Student: A phenylalanine sits on a strand of this target, among leucines and other nonpolar residues. The protein is the F subunit of a vacuolar H+-transporting two-sector ATPase from Gammaproteobacteria.

Its sequence is: MSIPHYIGDADTAAALRLAGVQVYVPGEDEDAEALFQQRLAETDFLLLGTAFARRLPPQTLKAALQAGQPLVAVIPDVLGREDFIGESVRLRRELGWGSTT

The starting minibinder is: MRRLSDETRETIRRIYFIILQNLLEIVYRAKNSGDLAQVAYAAEQVLRLGRRLRNPASAYGGDDEDDEFDYLEERLEELAEEILREAAEEEA

This is the structural model for those sequences.
Amino acid sequence: MSIPHYIGDADTAAALRLAGVQVYVPGEDEDAEALFQQRLAETDFLLLGTAFARRLPPQTLKAALQAGQPLVAVIPDVLGREDFIGESVRLRRELGWGSTT
Amino acid sequence: MRRLSDETRETIRRIYFIILQNLLEIVYRAKNSGDLAQVAYAAEQVLRLGRRLRNPASAYGGDDEDDEFDYLEERLEELAEEILREAAEEEA
């Protein structure tokens, strides 16, 4: 029995972390395909933000979606729209996600 | 348990709601594949995630009676039970 993993934006990750999902917020400089393969090897269910999914080679993503085990799902990046900007700031402040010191 | 502002709780609920809607779609796509073992696998993963998403809503000040989450969770549970029932019939 494994826990789900999520790779994507900080706001979605903060919400999913509260649900017990293992979350990763990669930097723009991180190797997206390497991170993807690492996480895929460690879970039965891997969730991807849409922006992160676009960083993967299309054939890699298509193959993973078709394989079905581990289960891969792409989640819409609704908090990346302009109407979520204030909500994103508030979410990070209240949950403490994304803070570094 | 942490107390969150109503606005932050609503933002988290919107995120969870969108995820749950997509989880239903994932299970439907697996069902259309015709691979019964894959359908059972997908349904189990989706149900477990759906229950996790439900539990954090309780932690945000004890609001367990969130109708939108209850509706989606019930739909996921019904779909998973239907899929598992169909799988059992085909293996018999």
């Amino acid at each position: 029995m494994s826990i789900p993993h999520y790779i994507g934006d900080a706001d979605t990750a903060a919400a999913l972390r509260l649900a017990g999902v293992q979350v990763y917020v990669p930097g723009e400089d991180e190797d997206a395909e390497a991170l993807f393969q690492q996480r895929l090897a460690e879970t039965d269910f891997l969730l991807l933000g849409t922006a992160f999914a676009r960083r993967l080679p299309p054939q890699t993503l298509k193959a993973a979606l078709q394989a079905g085990q581990p289960l891969v799902a792409v989640i819409p990046d609704v908090l990346g729209r302009e109407d979520f900007i204030g909500e994103s700031v508030r979410l990070r402040r209240e949950l403490g996600w994304g803070s570094t010191t | 348990m942490r107390r969150l502002s109503d606005e932050t709780r609503e933002t988290i609920r919107r995120i969870y709601f969108i995820i749950l809607q997509n989880l239903l779609e994932i299970v439907y796509r697996a069902k259309n594949s015709g691979d019964l073992a894959q359908v059972a696998y997908a349904a189990e993963q989706v149900l477990r995630l759906g229950r996790r998403l439900r539990n954090p809503a309780s932690a945000y000040g004890g609001d367990d009676e969130d109708d939108e989450f209850d509706y989606l969770e019930e739909r996921l549970e019904e779909l998973a039970e239907e899929i598992l029932r169909e799988a059992a019939e085909e293996e018999a």

Tutor: Every structure here, and every verdict on a mutation's effect on binding, comes from computation rather than measurement.

Student: What happens with S to L at binder position 5 and Y to Q at position 41?

Tutor: Predicted affinity is far lower. Originally, loop residue S5 hydrogen-bonds to target E94, and Y41 on helix 2 to target D44. The variant cannot be placed reliably, so blaming those bonds is only an inference. The starting design remains the incumbent, our best so far.

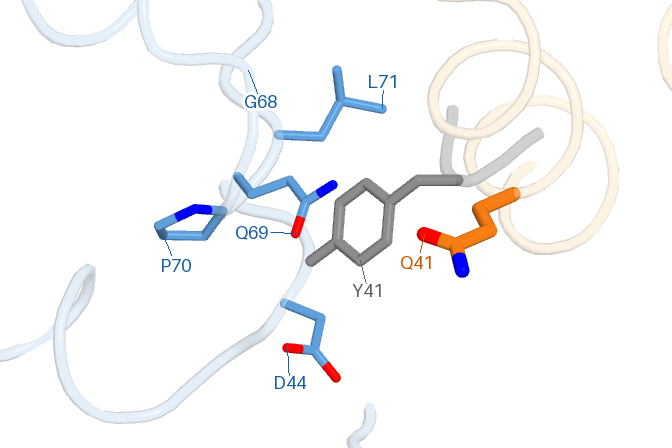
Y to Q at position 41, overlaid on the earlier pose, with the old side chain gray, the new orange, and target residues including D44 and Q69 blue. These views use one predicted model apiece and draw its polar contacts as dashes; the text goes by what most predictions agree on, which may be fewer bonds.

Student: And T to K at position 11 with Y to D at position 16?

Tutor: The calculation strongly disfavors them. On helix 1, T11 only grazes the target, while Y16 rests against target A15 and hydrogen-bonds to its backbone. No dependable pose emerges, but a short, charged aspartate probably replaces that ring poorly.

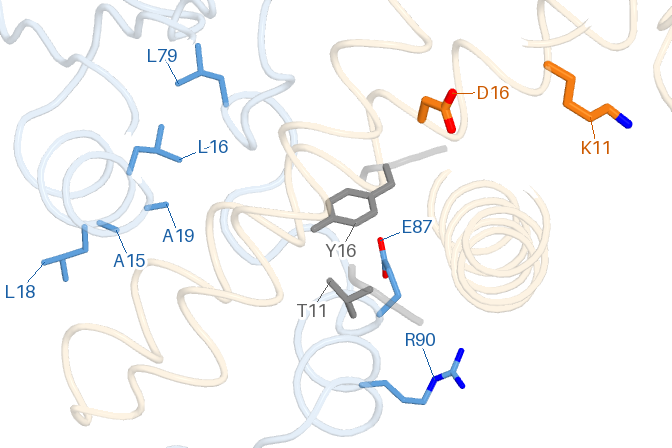
Y to D at position 16 and T to K at position 11, near target A15 and E87.

Student: What about E to A at position 44 and R to M at position 52?

Tutor: This variant is predicted to bind more tightly and becomes the incumbent. On helix 2, position 44 goes from no steady contact to brushing target M1. R52 lies against target I3, P4 and A19, whereas M52 meets P4, G20 and V21. An uncharged chain plausibly suits that nonpolar patch, though either mutation could be responsible.

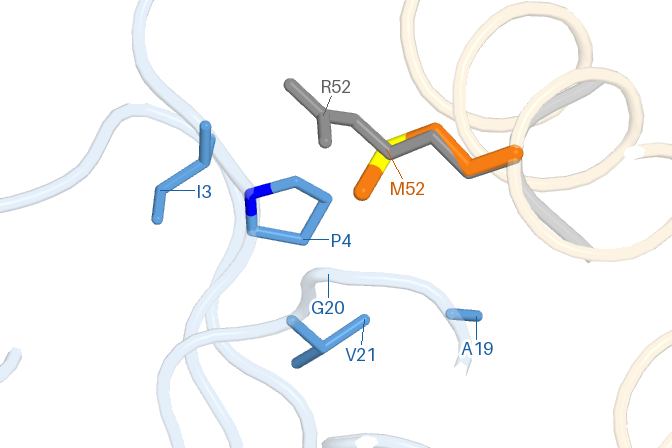
R to M at position 52, beside target P4, G20 and V21.

Student: T to A at position 11, with I to V at position 26?

Tutor: Predicted affinity is about the same, so the incumbent stays. Alanine gives up a hydrogen bond to target E87 and touches L91 instead of L79. Position 26 trades target A73 for L71, perhaps an even exchange of nonpolar contacts.

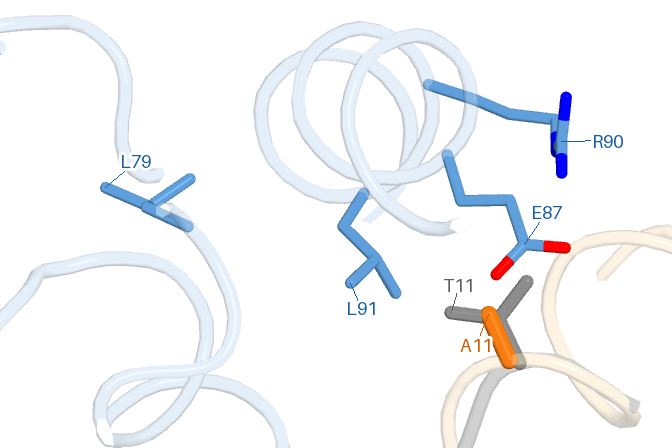
T to A at position 11, near target L79, E87 and L91.

Student: How do A to N at position 42 and P to A at position 56 fare?

Tutor: They are predicted to stabilize the complex, and both carry forward. Each keeps its target partner, L71 and A19 respectively, while binder V46 gains target F45 and binder L49 gains target P4. Removing proline may regularize helix 2, but its effect is not isolated.

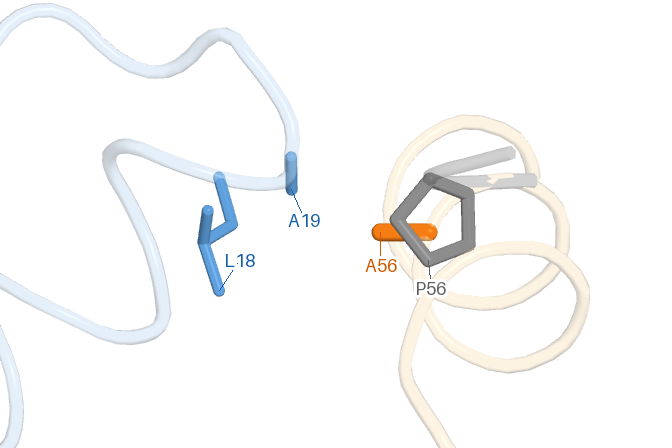
P to A at position 56, beside target L18 and A19.

Student: And T to E at position 8 with Q to L at position 45?

Tutor: The calculation finds little difference, and neither is kept. Position 8 lets go of target L91 and E94. Position 45 keeps target F45 and exchanges L71 for M1 and D44. New hydrogen bonds from helix 2 may offset losses near the binder's N-terminus.

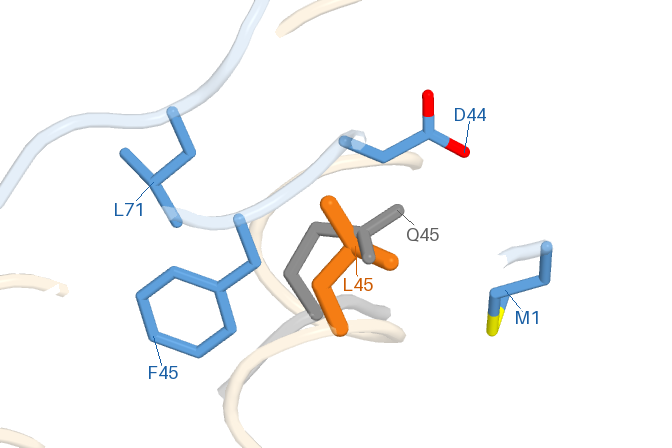
Q to L at position 45 near target M1, D44 and F45, with the old binder overlaid on the new pose.

Student: What of L to Y at position 23 and M to W at position 52?

Tutor: That variant is predicted to bind far more weakly. In the incumbent, L23 touches target F45, and M52 fits against target P4, G20 and V21. Bulky rings may crowd these spots, though there is no trustworthy pose to check.

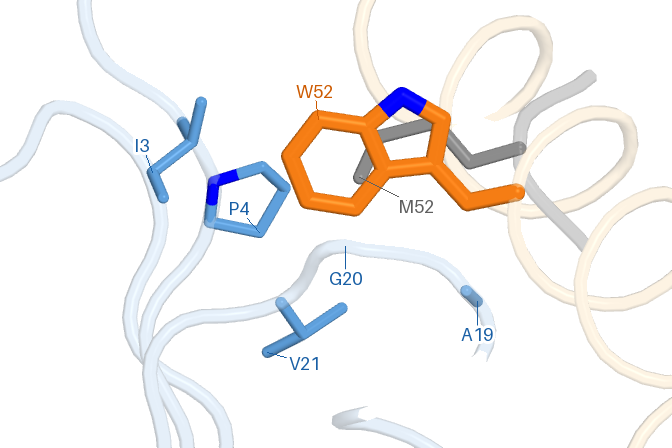
M to W at position 52, overlaid on the earlier pose near target P4, G20 and V21.

Student: R to N at position 14, plus L to V at position 49?

Tutor: Predicted affinity is lower. Neutral asparagine loses the salt bridge to target E87, and the shorter valine keeps target P4 and F45 but misses L47. Either loss could matter.

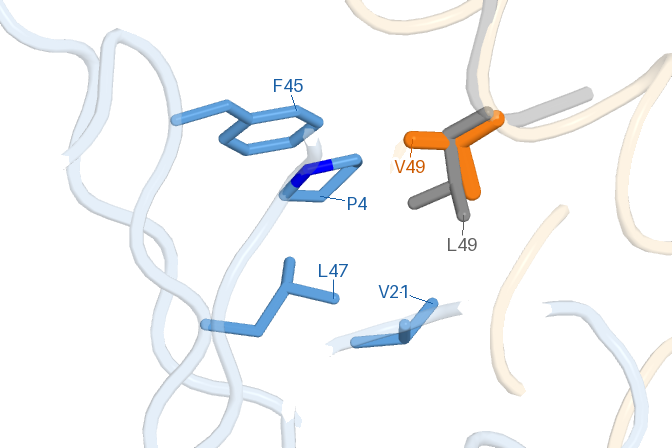
L to V at position 49, among target P4, F45 and L47.

Student: How about L to H at position 4 and I to V at position 15?

Tutor: The pair is predicted to destabilize the complex. Histidine still touches target L95 from the loop, but is more polar. Position 15 moves from target T12 and A15 to V78 and L79, possibly loosening its hold on the target helix.

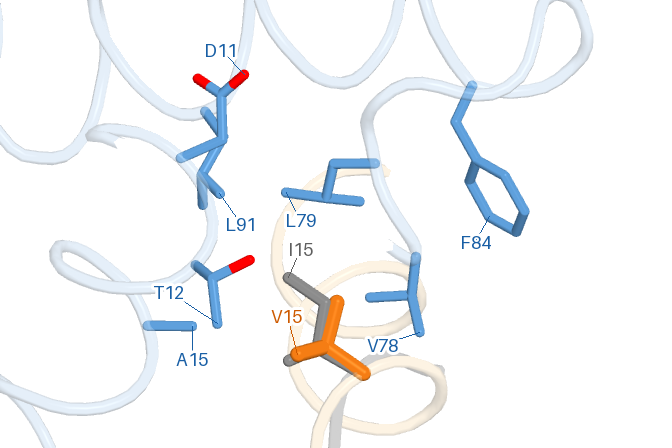
I to V at position 15, near target T12, A15, V78 and L79.

Student: And Y to Q at position 16 with N to Y at position 42?

Tutor: They are disfavored by the calculation. Glutamine scarcely reaches target A15 and loses the backbone hydrogen bond. Y42 adds target G68 to its L71 contact, but binder Q38 loses its bond to that glycine, perhaps displaced by the ring.

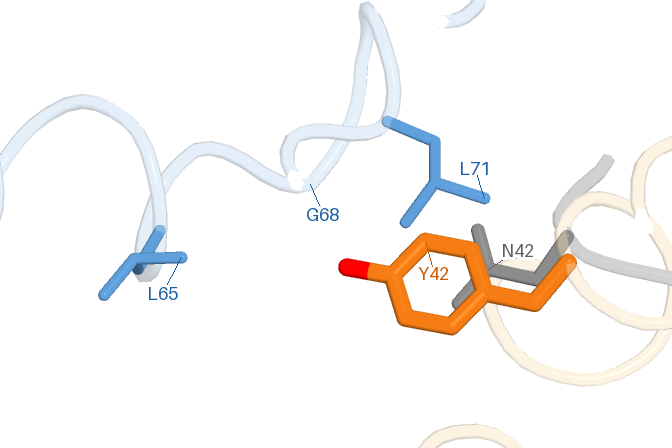
N to Y at position 42, beside target G68 and L71.

Student: What about T to K at position 11 and N to V at position 22?

Tutor: Predicted affinity is higher, making this the incumbent. Position 11 leaves target F84 for a salt bridge with D11, and valine adds target I75 to the existing P76 contact. The pose shifts: binder Y28 reaches target L95, while binder S5 and T8 lose their hydrogen bonds to target E94. Both mutations look chemically apt, but neither earns sole credit. Lysine's presence here suggests that aspartate at position 16 is the likelier problem in the earlier pair.

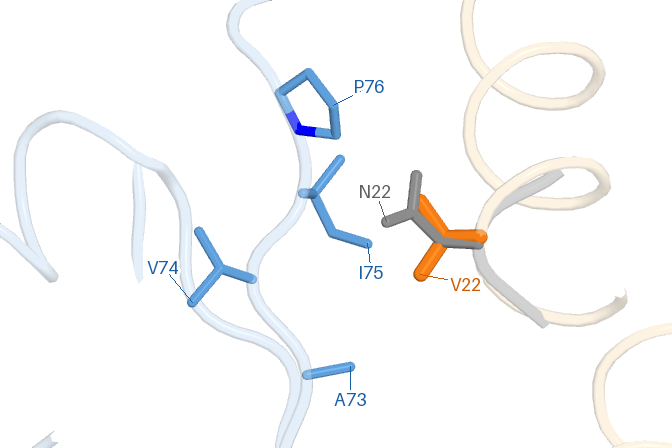
N to V at position 22 near target I75 and P76, with the old binder overlaid on the new pose.

Student: I to T at position 18, with V to I at position 46?

Tutor: This variant is predicted to bind more weakly. I18 covers target P76 and V78, while the smaller, polar threonine retains only P76. Position 46 slips from target F45 to L71, so both helices change their packing.

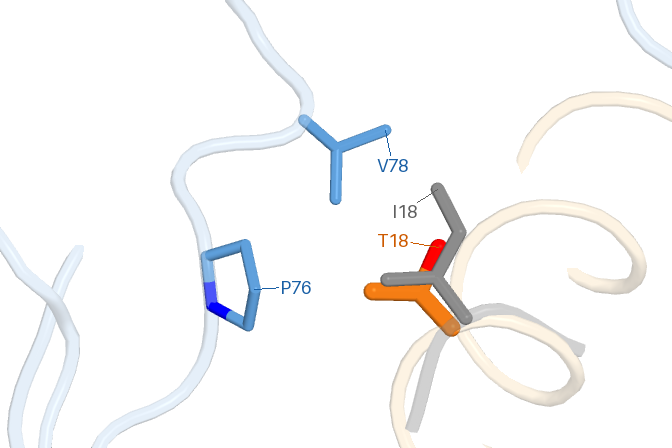
I to T at position 18 beside target P76 and V78, with the old binder overlaid on the new pose.

Student: Suppose I to T at position 18 comes with I to Q at position 26?

Tutor: The calculation disfavors that pairing too. Threonine keeps both target partners this time, and position 26 moves from target L71 to A73. Polar groups against nonpolar surface probably shed water without compensation.

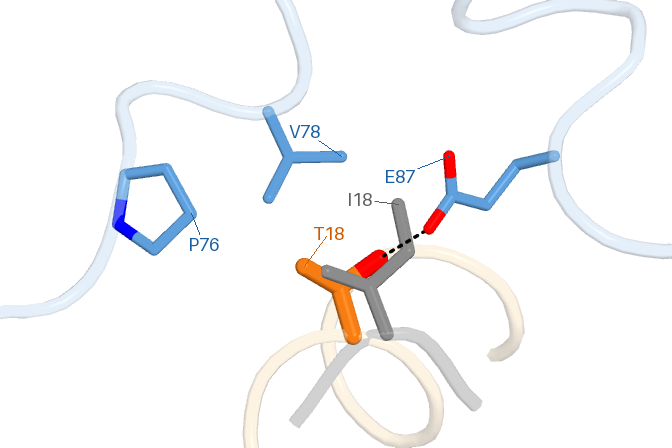
I to T at position 18 near target P76, V78 and E87, with the old binder superposed on the new pose.

Student: And I to V at position 19 with Q to R at position 38?

Tutor: They are predicted to destabilize the complex. Valine, one carbon smaller, keeps target I75 but loses L16. Position 38 trades contact with target G68 for a backbone hydrogen bond to A67, while binder N42 and Q45 lose their bonds to the target backbone.

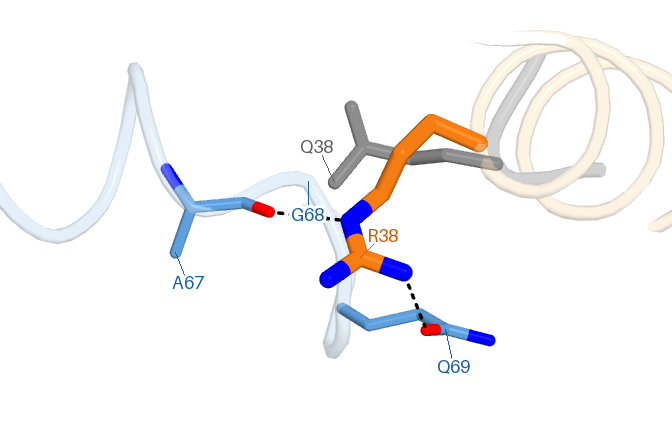
Q to R at position 38 near target A67 and G68, with the old binder overlaid on the new pose.

Student: What if I to T at position 18 joins Q to R at position 38?

Tutor: Predicted affinity is lower than the incumbent's. Threonine still touches target P76 and V78, and arginine bonds to the backbone of target Q66 and A67. Yet binder N42 again loses its bond to target G68, so the longer chain may unsettle its neighbors.

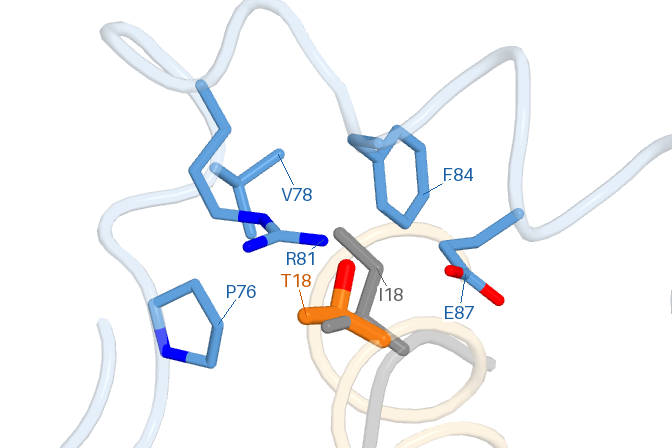
I to T at position 18, with target P76, V78 and F84.

Student: Q to R at position 38, with Y to H at position 41?

Tutor: Weaker binding is predicted. Arginine again bonds to target Q66 and A67. Y41 contacts target M1, D44 and Q69 and hydrogen-bonds to D44, whereas histidine merely brushes Q69, probably lacking the reach.

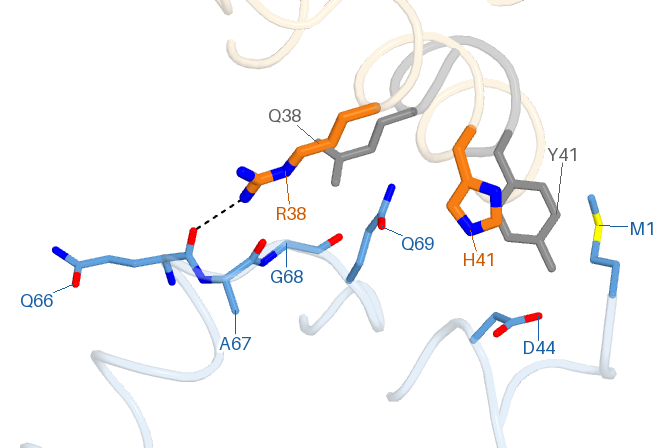
Q to R at position 38 and Y to H at position 41, near target D44, A67 and Q69.

Student: How do Q to E at position 21 and L to V at position 49 fare?

Tutor: The pair is disfavored by the calculation. Position 21 stays peripheral, grazing target F84 instead of E87, S88 and L91, and valine keeps target P4 and F45. These contacts explain little, though the pose shifts and binder Y41 loses its packing against target D44.

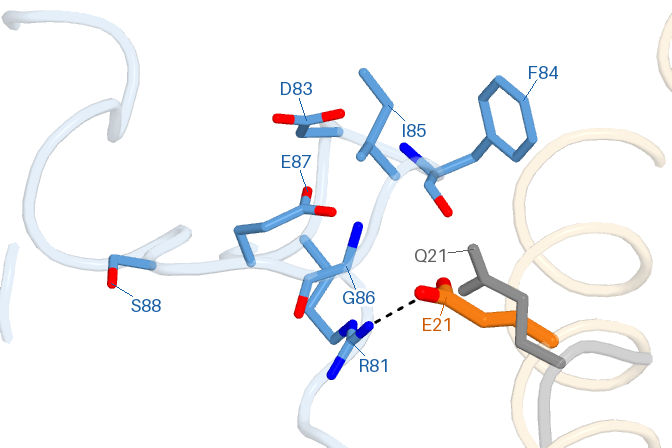
Q to E at position 21, near target F84, E87 and S88.

Student: And I to W at position 12 with R to F at position 48?

Tutor: Predicted affinity is much lower. Tryptophan spreads from target A15 onto A14 and L18. Phenylalanine keeps target M1 but loses I3, and cannot make arginine's hydrogen bonds to the M1 and S2 backbone. Lost bonds, crowding or both may be responsible.

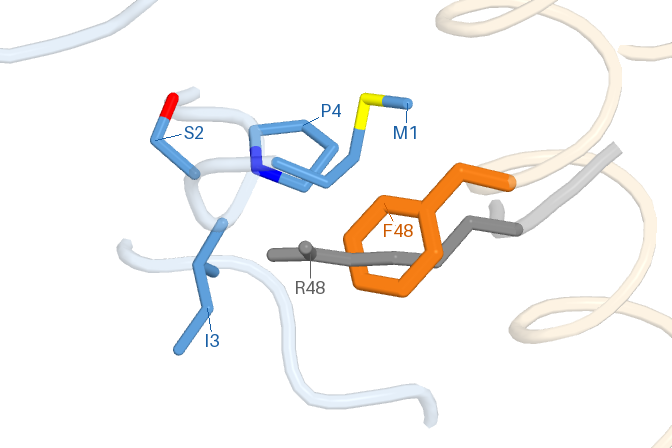
R to F at position 48, beside target M1, S2 and I3.

Student: Which design comes out best overall?

Tutor: The incumbent carrying K11, V22, N42, A44, M52 and A56, which is predicted to bind far more tightly than the start.

Its sequence is: MRRLSDETREKIRRIYFIILQVLLEIVYRAKNSGDLAQVAYNAAQVLRLGRMLRNAASAYGGDDEDDEFDYLEERLEELAEEILREAAEEEA

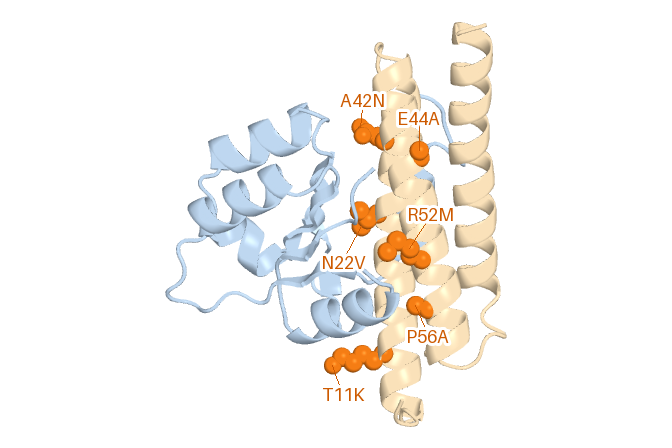
The final complex, with the target pale blue, the binder pale orange, and side chains that differ from the start as orange spheres.

Student: So what does this target want from a binder?

Tutor: The predictions favor a nonpolar core with polar anchors, although paired mutations leave individual contributions uncertain. On helix 1, they favor aliphatic I15, I18, I19 and V22 against target A15, L16, I75, P76 and V78. Binder L23, V46 and L49 surround target F45, binder I26 meets target L71, and flexible M52 covers target P4 and V21. Binder L24, Y28, Y71 and R75 contact the region around target L95 and W97, but their preferences are untested.

As anchors, the predictions favor lysine at 11 facing target D11, tyrosines at 16 and 41 reaching target A15 and D44, and N42 and R48 bonding to the target backbone. They weigh against variants with shorter or polar side chains in the core, arginine at 38, or new aromatic rings at 12, 23, 42, 48 and 52.